# Shaping an antibody against a Paenibacillus DUF2187 protein

The target is a DUF2187 domain-containing protein from Paenibacillus, possibly just one domain of it. The binder is an antibody Fv.

Target sequence: MYIFKGDVVRTRSGETGEITATWGVARAHAELRQDSDGRAVPIFQTEIVEVIRRGEPAKSKGRRHKA

Starting design: VH: QVQLVQSGAEVKKPGSSVKVSCKASGYDFNTSNLHWVRQAPGQGLEWMGWIYAGTDGPQYNEKFKGRVTITADKSTSTAYMELSSLRSEDTAVYYCARHYRRDDYWGQGTTVTVSS VL: DIQMTQSPSSLSASVGDRVTITCKASQNIKKYVAWYQQKPGKAPKSLISSANKLQSGVPSRFSGSGSGTDFTLTISSLQPEDFATYFCQQFKTYPTTFGQGTKVEIK

Backbone model:
Amino acid sequence: MYIFKGDVVRTRSGETGEITATWGVARAHAELRQDSDGRAVPIFQTEIVEVIRRGEPAKSKGRRHKA
Amino acid sequence: QVQLVQSGAEVKKPGSSVKVSCKASGYDFNTSNLHWVRQAPGQGLEWMGWIYAGTDGPQYNEKFKGRVTITADKSTSTAYMELSSLRSEDTAVYYCARHYRRDDYWGQGTTVTVSS
Amino acid sequence: DIQMTQSPSSLSASVGDRVTITCKASQNIKKYVAWYQQKPGKAPKSLISSANKLQSGVPSRFSGSGSGTDFTLTISSLQPEDFATYFCQQFKTYPTTFGQGTKVEIK
Repeated sequence: MYIFKGDVVRTRSGETGEITATWGVARAHAELRQDSDGRAVPIFQTEIVEVIRRGEPAKSKGRRHKA
Repeated sequence: QVQLVQSGAEVKKPGSSVKVSCKASGYDFNTSNLHWVRQAPGQGLEWMGWIYAGTDGPQYNEKFKGRVTITADKSTSTAYMELSSLRSEDTAVYYCARHYRRDDYWGQGTTVTVSS
Repeated sequence: DIQMTQSPSSLSASVGDRVTITCKASQNIKKYVAWYQQKPGKAPKSLISSANKLQSGVPSRFSGSGSGTDFTLTISSLQPEDFATYFCQQFKTYPTTFGQGTKVEIK
């Protein structure tokens, strides 16, 4: 499961929110803006159990192969 | 009931280090974040950094990045903040705090006095 | 870093007065502001988060408003227990930062 900035997700603990950043090479992290309190917290991406919806496409960089 | 209980007051010399503990109870320490905030006498609050106990690494305010170390011991539900190379301007009350939904929980504070 | 500037630095008011404290952010922080009350020798207590969300156990005489850069904490009818210093905090961007505080004294 790939996680991108702008994704709205649910975590194993039941928290929902928007991914505001991602980082990490050896262990993938994300910053989650929690819906419950508006606080942004770092989590491991492995704590994410569902992508509720994808964010708006910020850029079209990965779409160069369209016919 | 959520409790955050901090270690006792410390008097330190400039150039030394201090390590403050914050023992948590009444919630799942391993799936939550914990902040460290300090307050110099007569001053406002200053965020030092945090740790999400489920992750490998804390994040720090750049102001303290070379001098502060935040760790967590999951087996004892205890977080630690260590500040090295102490200066007189580090004299403050140090708090651990947890924000969760519409609640916040604060430790009682640990007074650290740095004097020669 | 985002600076938070509170006004006034202190005020005196009577029981029953409407008290208004303002906080200005140096850049747009949307709704990501909290307000705290602190009494001498005690840890801060959260009153309002996300600009206008009342925290658990906080009396309804406390309210918050604003978005963007200008935020207000209002106490609709000041009570004797409201003598304290009040701080705003932005939590849009790390490092999270606090206003310098507003001390509320009763006449």

The site consists of strands running between Trp23 and Phe44, along with the loop Asp35–Ser36–Asp37. Binder residues carry H: or L: for the heavy or light chain and are numbered sequentially along each; target residues have no prefix. Every structure and outcome here comes from computation, untested by experiment.

## Around Arg33, Arg39 and the acidic loop

In step 1, which way does L:Y32N/L:F91W shift affinity? L:Tyr32 lies against Arg33, while L:Phe91 covers Gly38 and Arg39 and hydrogen-bonds to Arg33 through its backbone.

Sharply downward, the model predicts, and the start remains the running best. No reliable binding arrangement emerges. Losing one ring and enlarging another may spoil the fit.

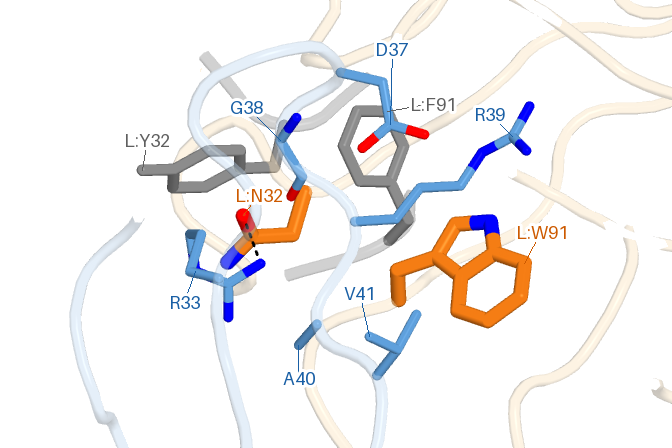
L:F91W/L:Y32N near Arg33, Gly38 and Arg39, with old side chains gray, new ones orange and the target blue. Dashes in these pictures mark polar contacts in a single prediction; the discussion ignores those that don't recur across predictions.

Does step 2, H:D56Q/L:Q89W/L:F91I, weaken or strengthen the grip? H:Asp56 forms a salt bridge with Arg27, L:Gln89 hydrogen-bonds to Arg39, and L:Phe91 covers Gly38 and Arg39.

It is predicted to weaken it, and is dropped. The placement is uncertain, but both arginines plausibly lose a polar partner.

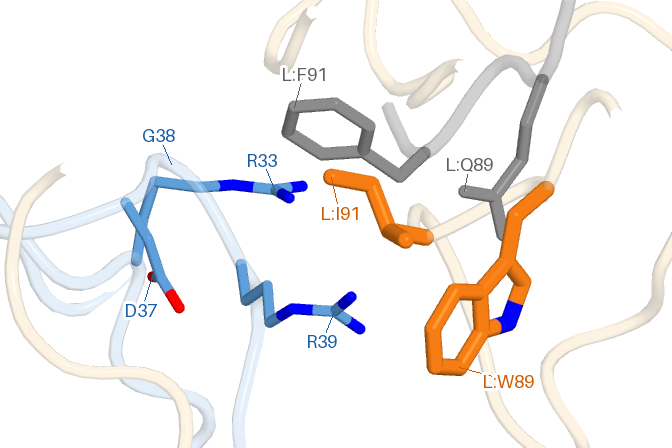
L:F91I/L:Q89W near Arg33, Gly38 and Arg39.

Would step 3, H:G57K/L:S50R, make the complex more or less stable? H:Gly57 has no lasting contact, and L:Ser50 grazes Asp37 and Gly38.

About equally stable in the model, so the start stands. H:Lys57 brushes His29, and L:Arg50 rests on Asp37 and Gly38 without forming a salt bridge.

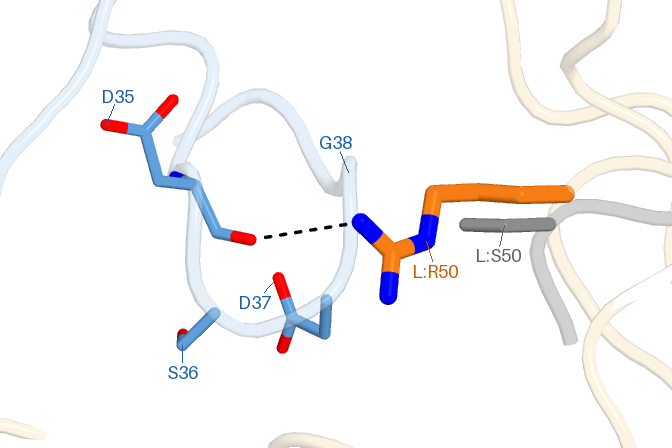
L:S50R beside the Asp35–Gly38 stretch.

## The Pro42 strand and the light-chain tyrosines

Where does step 4, H:Y52P/L:Y32F/L:Y94F, send affinity? H:Tyr52 meets Pro42 and Ile43 and hydrogen-bonds to Glu47. L:Tyr32 meets Arg33, and L:Tyr94 hydrogen-bonds to the Ala40 backbone.

Predicted affinity falls steeply, and the changes are discarded. The model cannot place this binder with confidence. Three hydroxyls vanish, and proline may distort CDR-H2.

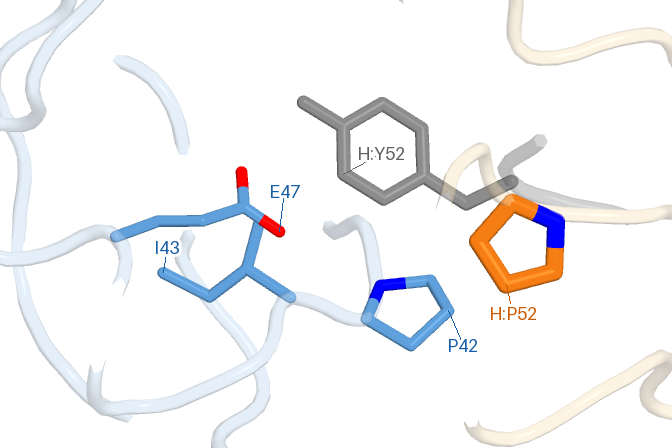
H:Y52P laid onto the earlier pose, near Pro42, Ile43 and Glu47.

How does step 5, H:N33Y/H:G54E/L:S50R, affect the grip? The old residues make only glancing contacts: H:Asn33 with Val41, H:Gly54 with Phe44 and Glu47, and L:Ser50 with Asp37 and Gly38.

The predicted grip strengthens, making this the running best. H:Tyr33 covers Val41 and Pro42, a hydrophobic surface suited to a ring, while H:Glu54 only skims Phe44. L:Arg50 now hydrogen-bonds to the backbone of Asp35, Ser36 and Asp37. It brought no net gain in step 3, so its companions probably matter.

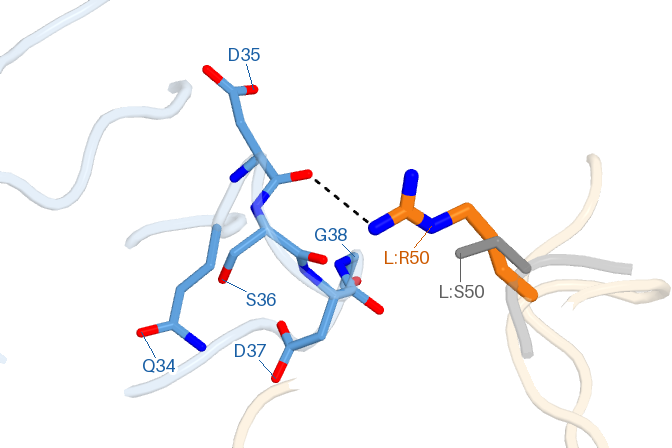
L:S50R beside Asp35, Ser36 and Asp37.

Is the complex more or less stable with step 6, H:Y33N/H:H99L/L:Y32I? These positions touch Val41 and Pro42, Arg39, and Arg33 and Gly38, respectively.

Much less stable, by prediction, so step 5 stands. No dependable pose appears, perhaps because three flat rings leave the interface together.

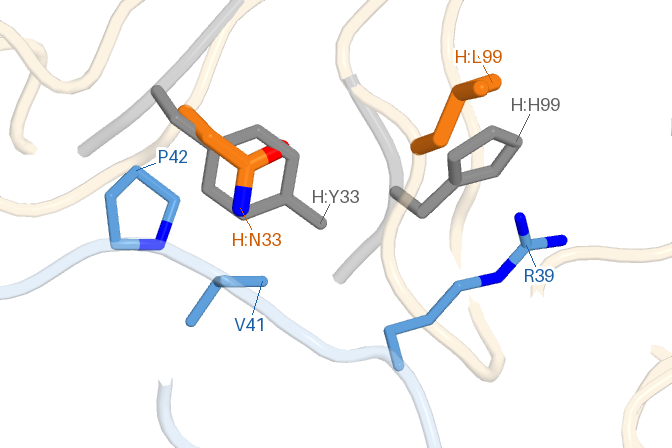
H:Y33N/H:H99L laid onto the earlier pose, near Arg39, Val41 and Pro42.

Does affinity rise or fall with step 7, L:Y32Q/L:Y94N? L:Tyr32 lies against Arg33 and Gly38, while L:Tyr94 touches Glu31 and bonds to the Ala40 backbone.

It is expected to fall a long way, and neither change stays. The pose is unresolved. Amides can hydrogen-bond, but probably cannot replace a tyrosine's broad face.

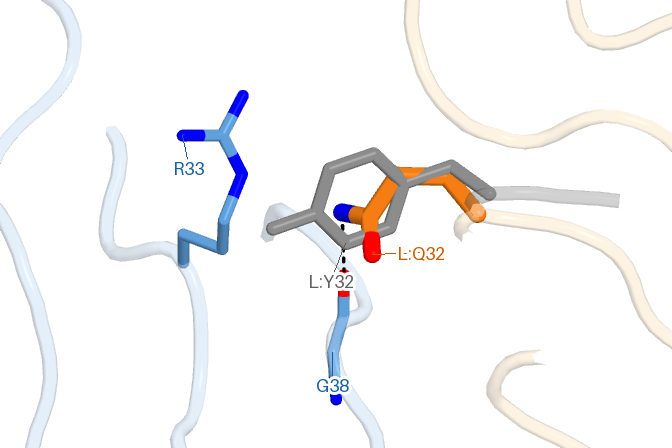
L:Y32Q near Arg33 and Gly38.

Does step 8, H:D56N/L:Y32R, loosen or tighten the hold? H:Asp56 now only brushes Trp23, Val25, Ala26 and His29, and L:Tyr32 still meets Arg33 and Gly38.

It loosens it greatly in the model and is set aside, with no trustworthy pose. Arginine might repel Arg33, but all replacements at L:32 have fared badly, suggesting that losing tyrosine matters. None is tested alone.

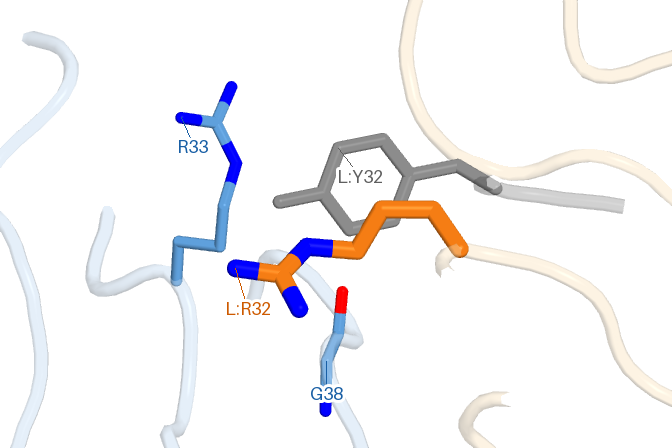
L:Y32R near Arg33 and Gly38.

## The heavy-chain loops and L:91

What would step 9, H:S32A/H:P58Q, do to stability? Neither old residue keeps contact with the target.

The complex is predicted to be more stable, and this becomes the running best. H:Ala32 grazes Pro42, and H:Gln58 grazes Lys66. The pose shifts: H:Tyr33 gains hydrogen bonds to Glu31 and His65, H:Thr31 reaches Phe44, and H:Tyr52 loses Phe44 and Glu47. The benefit looks indirect, perhaps because removing proline lets CDR-H2 settle differently.

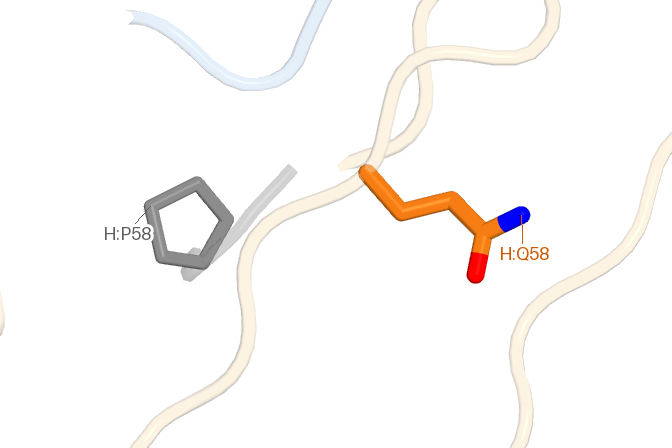
H:P58Q, with the old binder laid onto the new pose and no target residue close enough to draw.

Which way does step 10, H:Q58P/H:H99W, move affinity? H:Gln58 grazes Lys66, and H:His99 rests against Arg39.

Far downward, by prediction, so step 9 stands. H:Trp99 still meets Arg39, but H:Pro58 has no steady contact and the pose moves, parting H:Tyr33 from Glu31 and Pro42 and H:Thr31 from Phe44. Restoring proline may undo the previous gain.

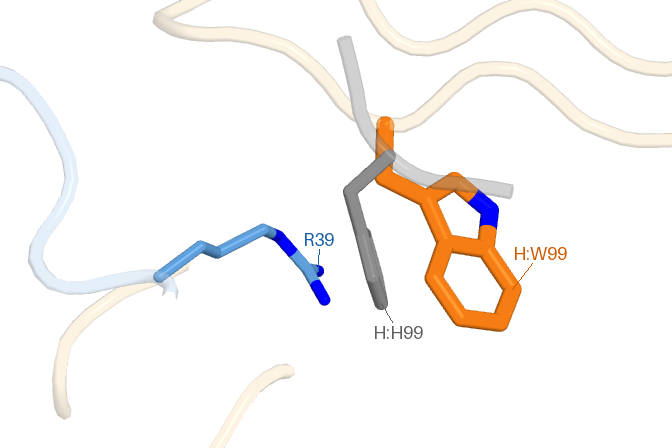
H:H99W beside Arg39.

Is the grip weaker or stronger after step 11, H:G57K/H:Y100G/L:F91H? H:Gly57 skims Lys66 and Ala67, H:Tyr100 has no lasting contact, and L:Phe91 covers Gly38 and Arg39.

Stronger, the model says, and all three changes are carried forward. H:Lys57 lies against Trp23, and H:Gly100 brushes Asp37. L:His91 keeps the old contacts and adds a hydrogen bond to the Gly38 backbone, while L:Tyr94 gains one to Glu31. A compact polar ring seems to suit L:91, though the credit cannot be divided.

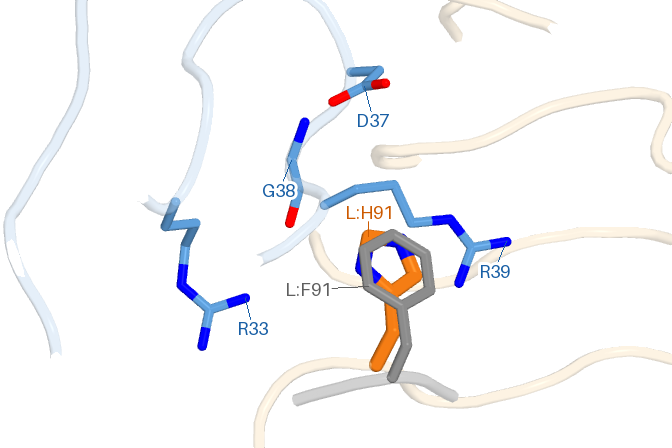
L:F91H near Arg33, Gly38 and Arg39.

Would step 12, H:T31S/H:Y33T, stabilize or destabilize the complex? H:Thr31 touches Phe44, and H:Tyr33 spans Val41 and Pro42 and hydrogen-bonds to Glu31.

It is predicted to destabilize it greatly, so step 11 stands. H:Ser31 only grazes Pro42, H:Thr33 keeps Pro42 alone, and L:Tyr94 loses its Glu31 bond. The smaller side chains apparently lack the reach.

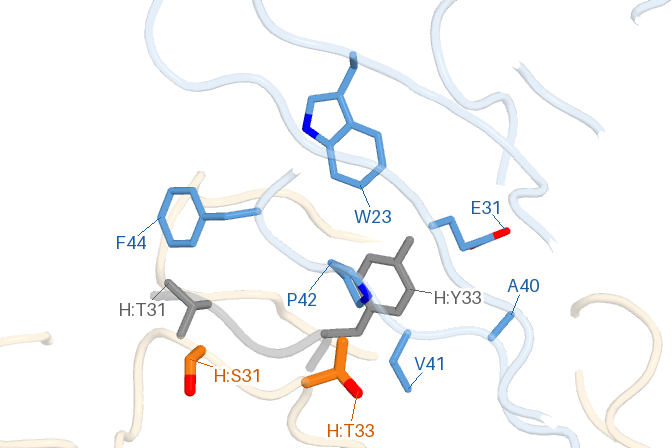
H:Y33T/H:T31S near Glu31, Val41, Pro42 and Phe44.

## Trp23, His29 and Arg39

How does affinity respond to step 13, H:Y52E/H:T55I/L:H91L? H:Tyr52 and H:Thr55 both touch Trp23 and His29, hydrogen-bonding to His29 and Trp23 respectively. L:His91 holds Arg33, Gly38 and Arg39.

Predicted affinity drops sharply, and the changes are rejected. The binder docks differently, with H:Glu52 at Thr46, H:Ile55 out of contact and L:Leu91 at Val25–Arg27. Losing both rings probably unseats it.

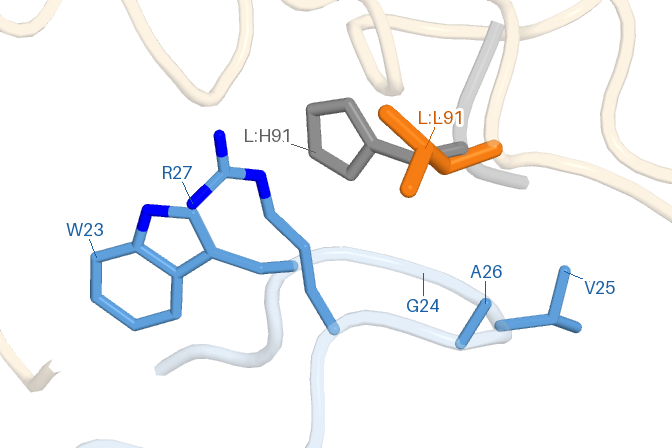
L:H91L near Val25, Ala26 and Arg27, with the old binder laid onto the new pose.

What does step 14, H:T55I/H:H99W, do to the grip? H:Thr55 touches His29 and hydrogen-bonds to Trp23, and H:His99 meets Arg39.

The modelled grip is essentially unchanged, so step 11 stands. H:Ile55 keeps both neighbors but loses the hydrogen bond. H:Trp99 rests on Arg39, which gains a salt bridge from H:Asp104. Loss and gain may cancel.

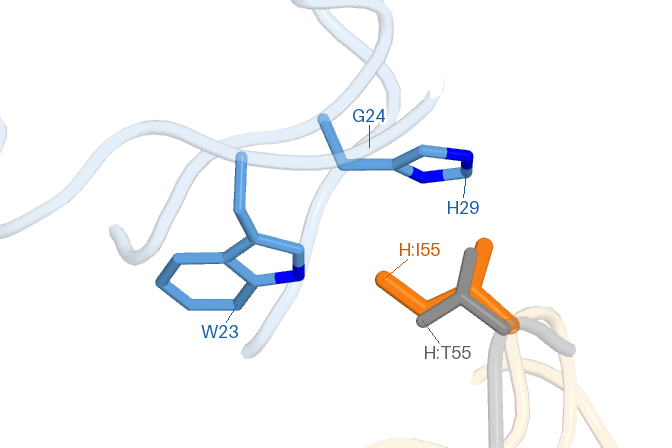
H:T55I near Trp23 and His29.

With step 15, H:H99W/L:T96Y, is the complex more or less stable? H:His99 meets Arg39, and L:Thr96 has no steady contact.

More stable, by prediction, giving a new running best. H:Trp99 again lies on Arg39, the H:Asp104 salt bridge appears, and L:Tyr96 brushes Ala40. A broad indole suits arginine's flat, charged end. Compared with step 14, keeping H:Thr55 or adding L:Tyr96 could tip the balance.

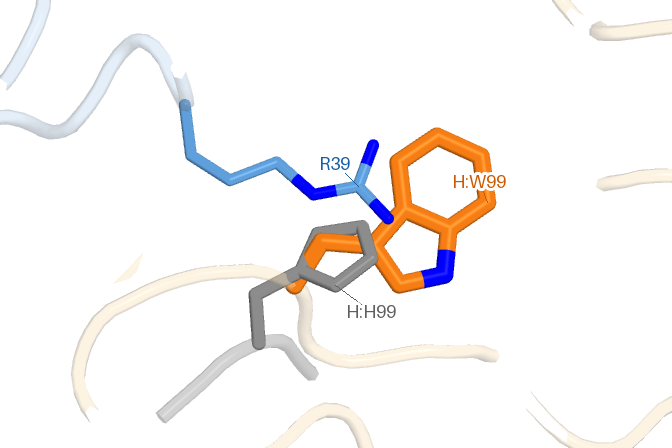
H:H99W against Arg39.

## The strand face and the loop backbone

In which direction does step 16, H:Y52W/H:G100N/L:S49I, push affinity? H:Tyr52 touches Trp23 and Pro42 and bonds to His29. H:Gly100 skims Gln34, Asp37, Arg39 and Val41, and L:Ser49 hydrogen-bonds to the Asp37 backbone.

Steeply downward in the model, so step 15 stands. H:Trp52 reaches Phe44 but gives up Trp23 and the His29 bond, and H:Thr55 also loses Trp23. H:Asn100 only grazes Asp37, while L:Ile49 touches Asp37 and Arg39 without bonding. Added bulk seems a poor trade for hydrogen bonds.

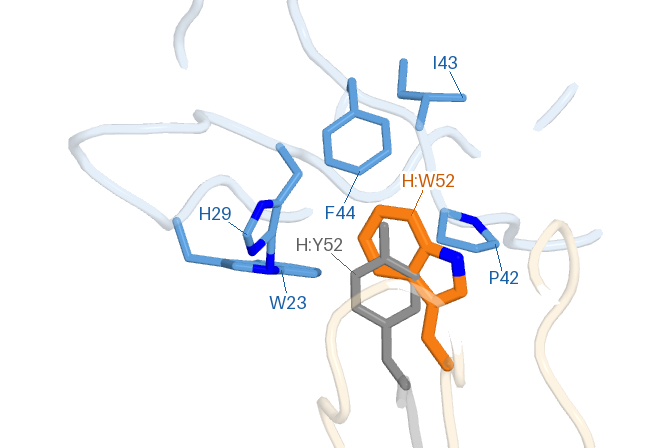
H:Y52W near Trp23, His29, Pro42 and Phe44.

Does step 17, H:Y33W/L:R50N, weaken or strengthen the hold? H:Tyr33 covers Ala40–Pro42 and bonds to Glu31, while L:Arg50 touches Asp37 and Gly38 and bonds to the Asp35 backbone.

It is predicted to weaken it greatly, and is not kept. H:Trp33 has the same neighbors but no Glu31 bond, and L:Asn50 falls short of Asp35. Tyrosine's hydroxyl and arginine's length may both matter.

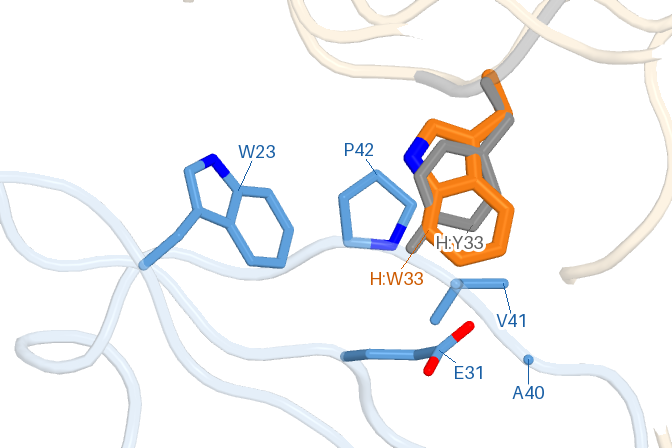
H:Y33W near Glu31, Ala40, Val41 and Pro42.

## What the target wants

The best design overall comes from step 15 and combines the changes of steps 5, 9, 11 and 15. It is predicted to bind far better than the start, with a confidently modelled interface.

Final design: VH: QVQLVQSGAEVKKPGSSVKVSCKASGYDFNTAYLHWVRQAPGQGLEWMGWIYAETDKQQYNEKFKGRVTITADKSTSTAYMELSSLRSEDTAVYYCARWGRRDDYWGQGTTVTVSS VL: DIQMTQSPSSLSASVGDRVTITCKASQNIKKYVAWYQQKPGKAPKSLISRANKLQSGVPSRFSGSGSGTDFTLTISSLQPEDFATYFCQQHKTYPYTFGQGTKVEIK

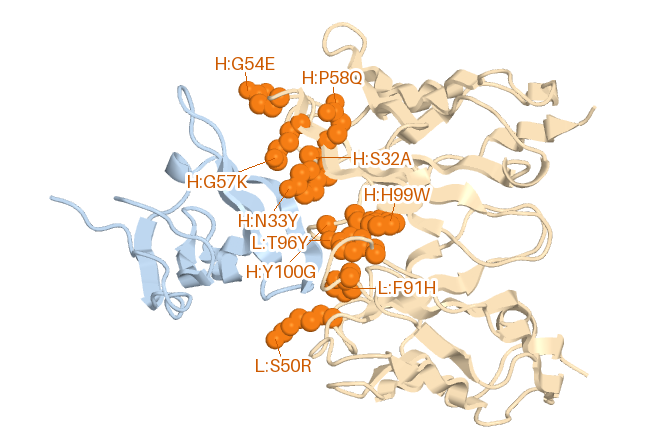
The final complex, target pale blue and binder pale orange, with side chains that differ from the start as orange spheres.

The predictions favor rings that also hydrogen-bond: H:Tyr33 across Ala40–Pro42 to Glu31, L:Tyr94 at Glu31, H:Tyr52 at His29 and L:His91 at Gly38. They also favor keeping L:Tyr32 against Arg33. Arg39 appears best served by an aromatic face at H:99, an acid at H:104 and polar partners at L:36 and L:89. The acidic loop seems to prefer backbone hydrogen bonds from a long L:Arg50 and a small L:Ser49, while H:Thr55 and H:Lys57 cover Trp23.

The predictions argue against shrinking the interface tyrosines, swapping H:Tyr33 or H:Tyr52 for tryptophan, putting aliphatic side chains at L:91 or restoring proline at H:58. Because every step combines changes, each single-position preference remains an inference.